The target is a winged helix-turn-helix transcriptional regulator from Halobacteria, possibly one domain of a longer protein.

Target sequence: MPGEAEDNGLSDEELDLYGYVSSSKRRVSVVTALKDNPMTPKQVAESADIRLNHVSNVLSELSDEALVTCINPHRKRGRVYRLTEVGDRVSKKVIQNE

Starting antibody Fv, VH then VL: VH: EVQLVESGGGLVQPGGSLRLSCAASGLTISSGRMSWVRQAPGKGLEWVSVFRKVLPNVNADSVKGRFTISRDNSKNTLYLQMNSLRAEDTAVYYCARFADDPEENVWGQGTTVTVSS VL: DIQMTQSPSSLSASVGDRVTITCRASQSIDSYLNWYQQKPGKAPKLLIYAASYLKSGVPSRFSGSGSGTDFTLTISSLQPEDFAIYYCQEALVESPMRTFGPGTKVDIK

Predicted structure:
């Protein structure tokens, strides 16, 4: 039978992103930290128990895939990140399968 | 210093093909999205194609089926393969990185493609 | 796809004039809007990002405002080096294309 995108509630592109997030424990931890609230990288690092430099790298990766966005990009420090609509749908599925 | 350098432009007949290159230094093209933007003589800026790391690439409707964006990570180089060229493809072609921090956006200086008999 | 429009398409102004250019997005882009300046034969140069914040090194006579769908670039006192074409660009992270407006040409009167 052909693959069924609707059985996950995710589109084909969202399934690719799900695989991308799910393939890294750090990406899973970062999206899990962001599921309820926007956070700074420091807050994510504390919530996920991950070093700050690793969190910054993961946030950059997720932002490049339009899974997170920076709410206040004009700031040099204290940038706040949130899940996009796509990021929210993908992260819910990732968290559901933990 | 971050730099993008386009090359491969030139004069080509309608129906012909050309491959543009964009060599990057000071940034790693494999880390995120990369774009081609063009500007026809006397006209505005038009996005052409975007390479995405995880998701499928996106092409403008005007070039779908004719242009293919690709990259070679070992050479840190982005490509635009242009087939079935038409007169309206005549433009300066820019390679660009549109970063999440706009202060980090980078443009090349452009390479000129002229499609003429 | 997000469509961007600009008004006016061109204008003529004298050195010292206050110049206002508007940009409209077909859907809300919050404050994720860039303004560029382009001179003949050159790549576009970023002036303003996040609708209202000047890029480092851009003169303070440039300012931007707006959010949602309607945005304004203002040059408070036009200088000889400001005669150029100005483009807005949506910078919504969800948009892979980062669509440009059609441009506004600012000419000497």
């Amino acid at each position: 039978m052909p693959g069924e995108a609707e059985d996950n509630g995710l589109s084909d592109e969202e399934l690719d992103l799900y695989g991308y997030v799910s393939s890294s424990k750090r990406r899973v931890s970062v999206v899990t930290a962001l599921k309820d609230n926007p956070m700074t990288p420091k807050q994510v690092a504390e919530s996920a128990d991950i070093r700050l430099n690793h969190v910054s790298n993961v946030l950059s990766e997720l932002s490049d895939e339009a899974l997170v966005t920076c709410i206040n990009p004009h700031r040099k420090r204290g940038r706040v990140y949130r899940l996009t609509e796509v990021g929210d749908r993908v992260s819910k599925k990732v968290i559901q399968n933990e | 210093e971050v730099q993008l350098v386009e090359s491969g432009g030139g004069l080509v007949q309608p129906g012909g093909s050309l491959r543009l290159s964009c060599a990057a230094s000071g940034l790693t093209i494999s880390s995120g999205r990369m774009s081609w933007v063009r500007q026809a003589p006397g006209k505005g800026l038009e996005w052409v194609s975007v390479f995405r790391k995880v998701l499928p690439n996106v092409n403008a409707d005007s070039v779908k089926g004719r242009f293919t964006i690709s990259r070679d990570n070992s050479k840190n180089t982005l490509y635009l393969q242009m087939n079935s060229l038409r007169a309206e493809d005549t433009a300066v072609y820019y390679c660009a990185r549109f970063a999440d921090d706009p202060e980090e956006n980078v443009w090349g200086q452009g390479t000129t493609v002229t499609v003429s008999s | 796809d997000i469509q961007m429009t600009q008004s006016p398409s061109s204008l003529s102004a004298s050195v010292g004039d206050r110049v206002t250019i508007t940009c409209r997005a077909s859907q809300s882009i919050d404050s994720y809007l860039n303004w560029y300046q382009q001179k003949p034969g050159k790549a576009p140069k970023l002036l303003i990002y996040a609708a209202s914040y000047l890029k480092s090194g851009v003169p303070s006579r440039f300012s931007g405002s707006g959010s949602g769908t309607d945005f304004t670039l203002t040059i408070s006192s036009l200088q000889p080096e400001d005669f150029a074409i100005y483009y807005c660009q949506e910078a919504l992270v969800e948009s892979p294309m980062r669509t440009f407006g059609p441009g506004t040409k600012v000419d000497i009167k």

Nothing here comes from the laboratory: the structures are computed, and each effect is called from how favorably a structure prediction model rates the interface. Residues are numbered sequentially along each chain.

The first step is VL Y53Q, in CDR-L2, and it leaves the design about equal to the parent as a predicted binder. Tyr53 lies against the target's His74, in a loop. Gln53 still touches His74 and reaches the target's Lys76 as well. Nearby, VL Tyr32 gains a hydrogen bond to the target's Thr69, while VL Tyr49 loses its contact with His74. A polar side chain probably suits this loop about as well as an aromatic one. The parent stays as it was.

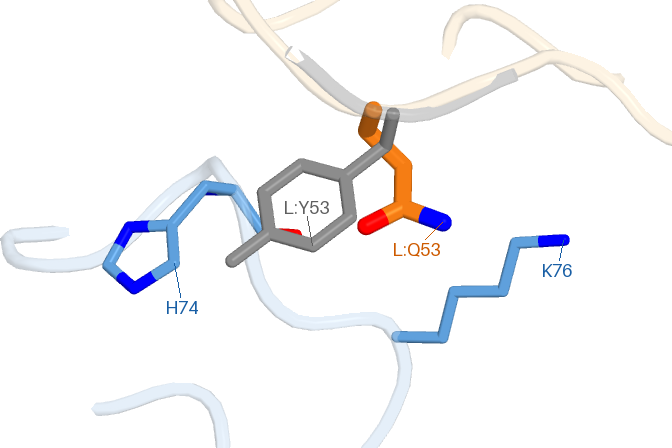
VL Y53Q beside the target's His74 and Lys76, with the old side chain in gray, the new one in orange and the target's residues in blue; the old binder is laid onto the new pose. Here and below, any dashes link polar atoms that lie close in one sampled model; the discussion ignores those that don't recur across predictions.

The next step joins VH D100N, in CDR-H3, to VL Y53H, and the pair is expected to bind about as strongly as the parent. Asp100 hydrogen-bonds to the target's Ser63 and rests against it. Asn100 keeps the contact with Ser63 but hydrogen-bonds to the target's Asp64 and to the backbone of Ser60. His53 stays against the target's His74 and adds a hydrogen bond to its backbone. Asn is close to Asp in size and still polar, which may be why so little changes, though the pair does not show what each substitution does alone. Neither is carried forward.

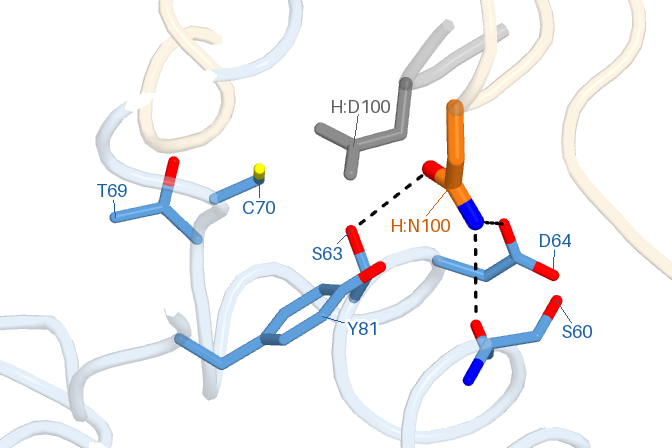
VH D100N near the target's Ser60, Ser63, Asp64, Thr69, Cys70 and Tyr81.

VH P56V, in CDR-H2, is about level with the parent as a predicted binder. Pro56 only grazes the target's Glu13, and Val56 does the same. Both side chains are small and nonpolar, so with so little contact at stake the swap likely has little to alter. The parent keeps Pro56.

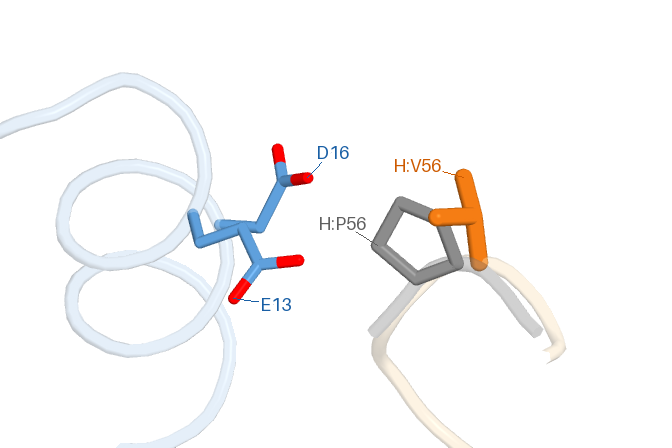
VH P56V near the target's Glu13 and Asp16.

VH V58I and VL L92I are made together, one in CDR-H2 and one in CDR-L3, and the result is a better predicted binder. Neither position has a lasting contact with the target before or after, so the contacts do not explain the gain. Both substitutions keep a nonpolar side chain, and any benefit may come through the antibody's own packing. Which of the two matters cannot be told. Both are carried forward, and the new parent has Ile58 in VH and Ile92 in VL.

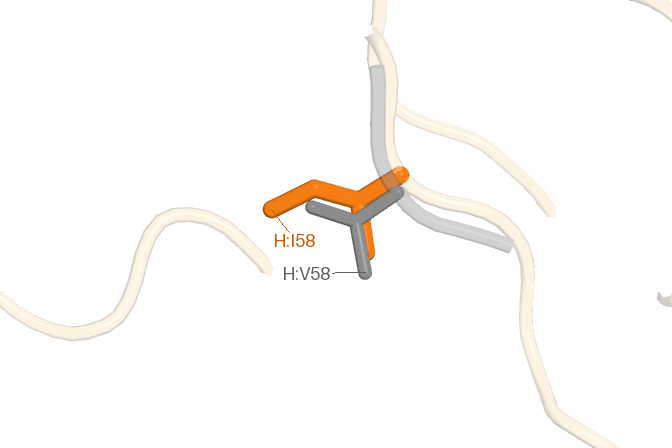
VH V58I, with no target residue close enough to be drawn.

VH R33H, in CDR-H1, is paired with VL V93R, in CDR-L3, and the design is expected to be a weaker binder. Arg33 hydrogen-bonds to the backbone of the target's Asp64; His33 bonds to the target's Glu65 instead. Val93 sits against the target's Ala66 and Thr69, and Arg93 gives that up for hydrogen bonds to Ser63. VH Lys53 gains a salt bridge with Asp64, but VL Tyr32 loses its hydrogen bond to the backbone of Cys70 and its contact with Pro73, and VH Asp101 no longer rests against Arg79. The new polar contacts seem not to repay what is lost, and the two effects cannot be separated. The parent keeps Arg33 and Val93.

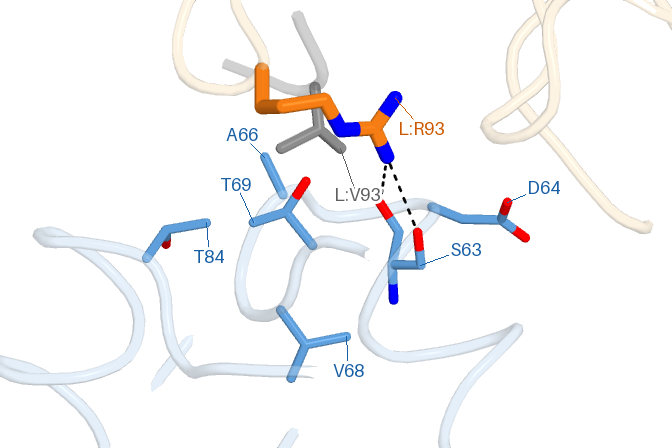
VL V93R near the target's Ser63, Asp64, Ala66, Val68, Thr69 and Thr84.

VH K53R, in CDR-H2, gives a poorer predicted binder. Lys53 makes only slight contact with the target's Tyr20 and Glu65, whereas Arg53 hydrogen-bonds to Tyr20. VH Arg33 also gains a salt bridge and further contact with the target's Asp64. The positive charge is kept and the listed contacts increase, so they do not explain the decline. Lys53 remains in the parent.

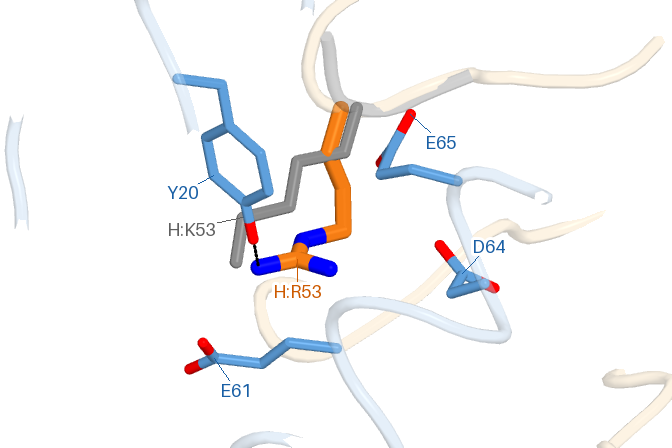
VH K53R near the target's Tyr20, Glu61, Asp64 and Glu65.

VL Y32W, in CDR-L1, is expected to be a weaker binder than the parent. Tyr32 hydrogen-bonds to the backbone of the target's Cys70, on a strand, and lies against Pro73. Trp32 keeps the contact with Pro73 but loses the hydrogen bond. Trp is larger and has no hydroxyl group, so the missing polar contact is a likely reason. VH Asp100 gains contact with Ser63, which does not appear to compensate. Tyr32 stays.

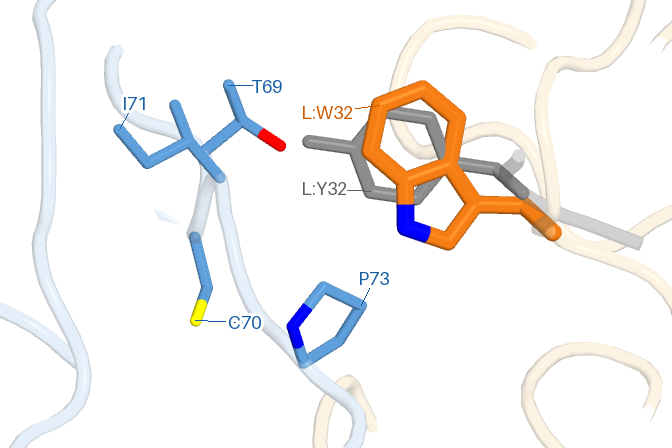
VL Y32W near the target's Thr69, Cys70, Ile71 and Pro73.

VH P56E returns to CDR-H2, and as a predicted binder it is on a par with the parent. The light touch between Pro56 and the target's Glu13 disappears, and Glu56 has no lasting contact. Two negative charges have little reason to approach each other, and the contact given up was slight. Pro56 is retained.

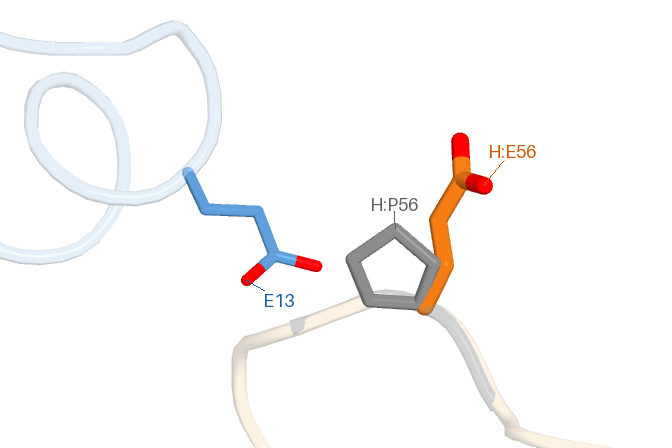
VH P56E near the target's Glu13.

VH R33A and VH E103F are tried together, in CDR-H1 and CDR-H3, and the design is a far poorer predicted binder. Arg33 loses its hydrogen bond to the backbone of the target's Asp64, since Ala33 has no side chain that could make one. Glu103 loses its salt bridge with the target's Lys76, and Phe103 finds no lasting contact in exchange. VH Asp101 also gives up its contact with Arg79. Losing two charged side chains at once plausibly accounts for the large drop, but how it divides between them is unknown. Neither substitution is kept.

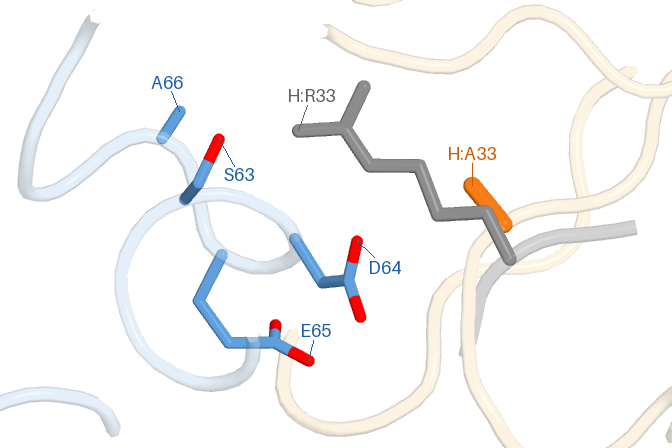
VH R33A near the target's Ser63, Asp64, Glu65 and Ala66.

VH L55W + P56R changes two neighbors in CDR-H2 and is expected to be a far weaker binder. Leu55 nestles against the target's Glu13 and Leu17. Trp55 keeps both contacts, reaches Val86 and hydrogen-bonds to Glu13, while Arg56 forms a salt bridge with Glu13. Yet VH Arg52 loses its own salt bridge with Glu13 and shifts to Glu65, and the hydrogen bonds from VH Arg33 to the backbone of Asp64 and from VL Tyr32 to the backbone of Cys70 both vanish. VH Gly32 gains a backbone hydrogen bond to Asp64. The added bulk and charge may disturb contacts that already work, though the two substitutions are not separated. The parent is unchanged.

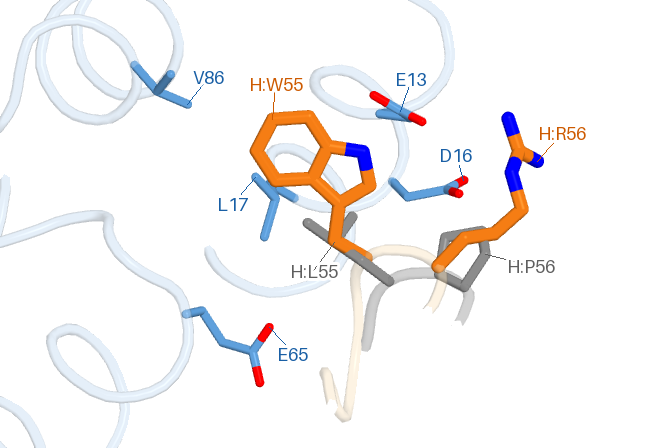
VH L55W and P56R near the target's Glu13, Asp16, Leu17, Glu65 and Val86.

VH D100F + E103L, both in CDR-H3, make a poorer predicted binder. Asp100 hydrogen-bonds to the target's Ser63, although it also sits near the like charge of Asp64. Phe100 swaps that bond for contact with Ser60, Ser63 and Tyr81. Leu103 has no lasting contact, so the salt bridge between Glu103 and the target's Lys76 is gone. Two nonpolar side chains cannot replace these polar interactions, a plausible reason for the decline, with the shares unresolved. The parent keeps both acids.

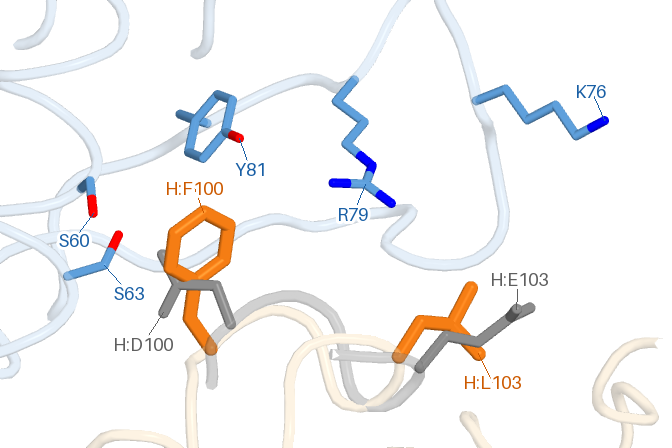
VH D100F and E103L near the target's Ser60, Ser63, Lys76, Arg79 and Tyr81.

VH I29L, in CDR-H1, is expected to be a stronger binder than the parent. Residue 29 has no lasting contact with the target in either form. Elsewhere, VH Gly32 gains a backbone hydrogen bond to the target's Asp64, while VL Tyr32 loses contact with Pro73. Leu and Ile are equal in size and both nonpolar, so a subtle change in the loop is possible, but the contacts do not settle it. Leu29 joins the parent.

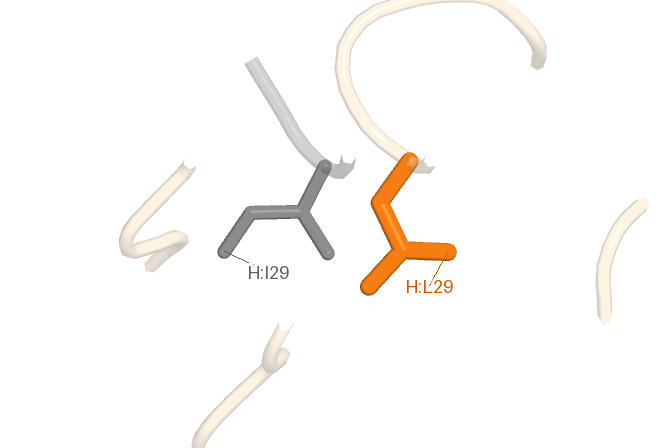
VH I29L, with no target residue close enough to be drawn.

VH S31N, also in CDR-H1, produces no clear change in predicted binding. Ser31 and Asn31 both touch the target's Asp64 only lightly. Around them, VH Lys53 gains contact with Tyr20 and a backbone hydrogen bond to Glu65, and VH Arg97 gains a salt bridge with Asp64, while VH Gly32 loses its backbone hydrogen bond to Asp64. One small polar residue replaces another, and the surrounding gains and losses may roughly cancel. Ser31 stays.

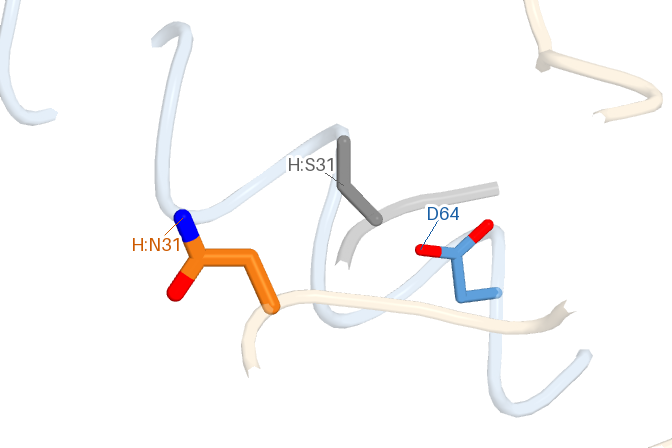
VH S31N near the target's Asp64.

VH D100Y, in CDR-H3, is a far poorer predicted binder. The hydrogen bond from Asp100 to the target's Ser63 is lost. Tyr100 touches Ser63, Thr69, Cys70 and Tyr81 and hydrogen-bonds to the backbone of Cys70. However, VL Tyr32 loses its own hydrogen bond to that backbone, and VH Gly32 loses the one to Asp64. The larger aromatic side chain probably displaces neighboring interactions worth more than its new contacts. Asp100 is kept.

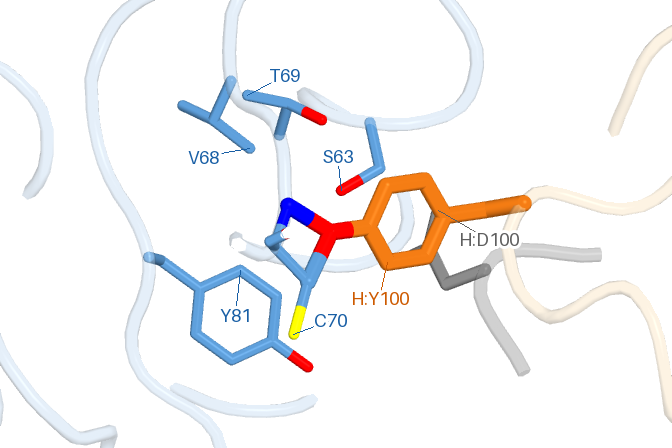
VH D100Y near the target's Ser63, Val68, Thr69, Cys70 and Tyr81.

VH A99R, next to it in CDR-H3, yields a better predicted binder. Ala99 has no lasting contact, whereas Arg99 forms a salt bridge with the target's Asp64 and a hydrogen bond to Ser60. VH Asp100 exchanges its hydrogen bond to Ser63 for one to Thr69, and touches both residues. The backbone hydrogen bond from VH Gly32 to Asp64 and the contact between VH Asp101 and Arg79 are lost. Opposite charges meeting at Asp64 are the likely source of the gain. Arg99 is carried forward.

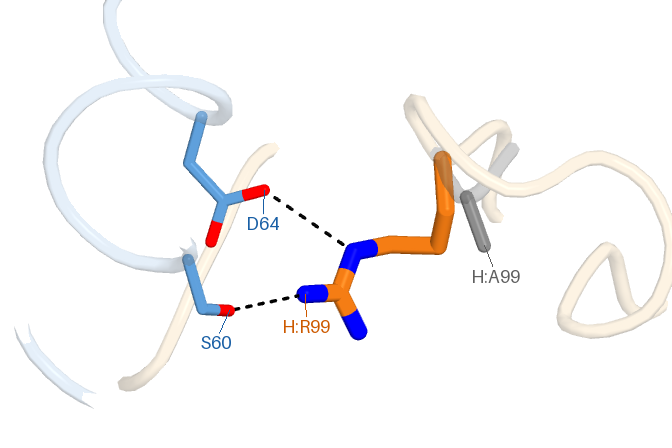
VH A99R near the target's Ser60 and Asp64.

VH L55Y is combined with VL E94K, in CDR-H2 and CDR-L3, and the design is expected to be a far weaker binder. In the parent, Leu55 lies against the target's Glu13 and Leu17, and Glu94 against Thr84. The model does not place the new complex reliably, so contacts for Tyr55 and Lys94 cannot be read, and neither can be singled out as the cause. The parent keeps Leu55 and Glu94.

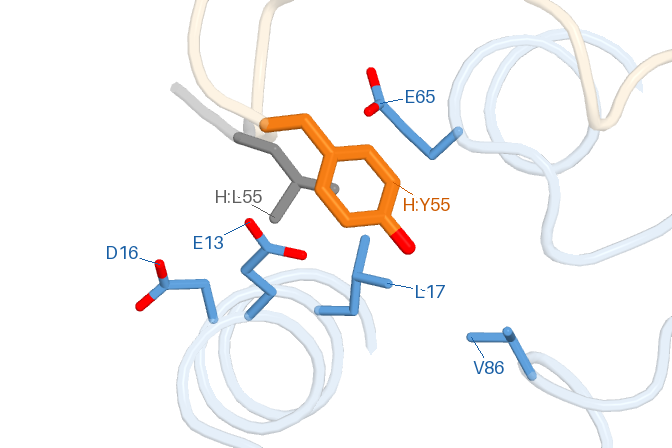
VH L55Y near the target's Glu13, Asp16, Leu17, Glu65 and Val86.

VH L29S revisits CDR-H1 and matches the parent as a predicted binder. Neither Leu29 nor Ser29 has a lasting contact with the target. Ser is smaller and polar, so a large nonpolar side chain does not seem essential here, and the contacts offer no further explanation. Leu29 remains.

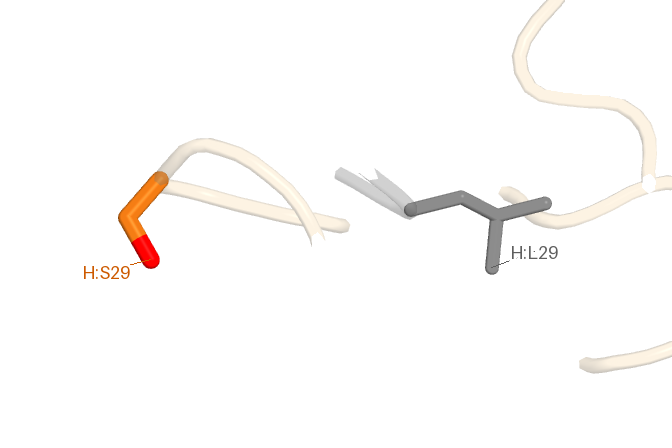
VH L29S, with the old binder laid onto the new pose and no target residue close enough to be drawn.

The best design therefore carries VH I29L, V58I and A99R with VL L92I, and is a far better predicted binder than the starting antibody.

Final antibody Fv, VH then VL: VH: EVQLVESGGGLVQPGGSLRLSCAASGLTLSSGRMSWVRQAPGKGLEWVSVFRKVLPNINADSVKGRFTISRDNSKNTLYLQMNSLRAEDTAVYYCARFRDDPEENVWGQGTTVTVSS VL: DIQMTQSPSSLSASVGDRVTITCRASQSIDSYLNWYQQKPGKAPKLLIYAASYLKSGVPSRFSGSGSGTDFTLTISSLQPEDFAIYYCQEAIVESPMRTFGPGTKVDIK

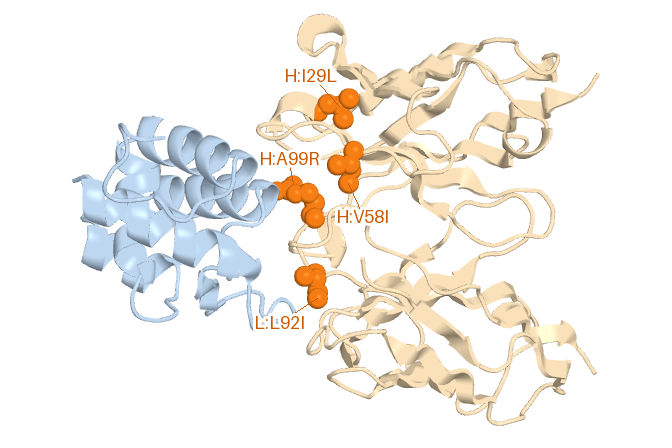
The whole final complex, with the target in pale blue, the binder in pale orange and the side chains that differ from the start as orange spheres.

The predictions favor a binder that answers this target's charges one by one. On its acidic side, VH Arg52 pairs with Glu13, and VH Arg99 with Asp64, while VH Arg33 holds the backbone of Asp64. On its basic side, VH Asp101 pairs with Arg79 and VH Glu103 with Lys76. Replacing Arg33 or Glu103 accompanies a decline each time, though always alongside another substitution.

Between these charges, the site favors side chains that fit. VH position 55 suits Leu, against Glu13 and Leu17; Trp and Tyr both fare far worse, but only in pairs. VH position 100 favors a compact polar residue: Asn is tolerated in a pair, Tyr alone is strongly unfavorable, and Phe does poorly in a pair. VL position 32 wants Tyr, which can reach the backbone of Cys70, rather than Trp. VL Val93 suits Ala66 and Thr69, with the case against Arg resting on a pair.

Some positions are forgiving. VL position 53 accepts Tyr or Gln, and His in a pair, and VH position 56 accepts Pro, Val or Glu. Others matter without visible contact: VH position 29 improves from Ile to Leu yet tolerates Ser, and VH Ile58 with VL Ile92 helps as a pair. What to avoid is bulk at VH positions 55 and 100, the loss of a charge that already has a partner, and the assumption that more contacts mean stronger predicted binding, as VH K53R shows.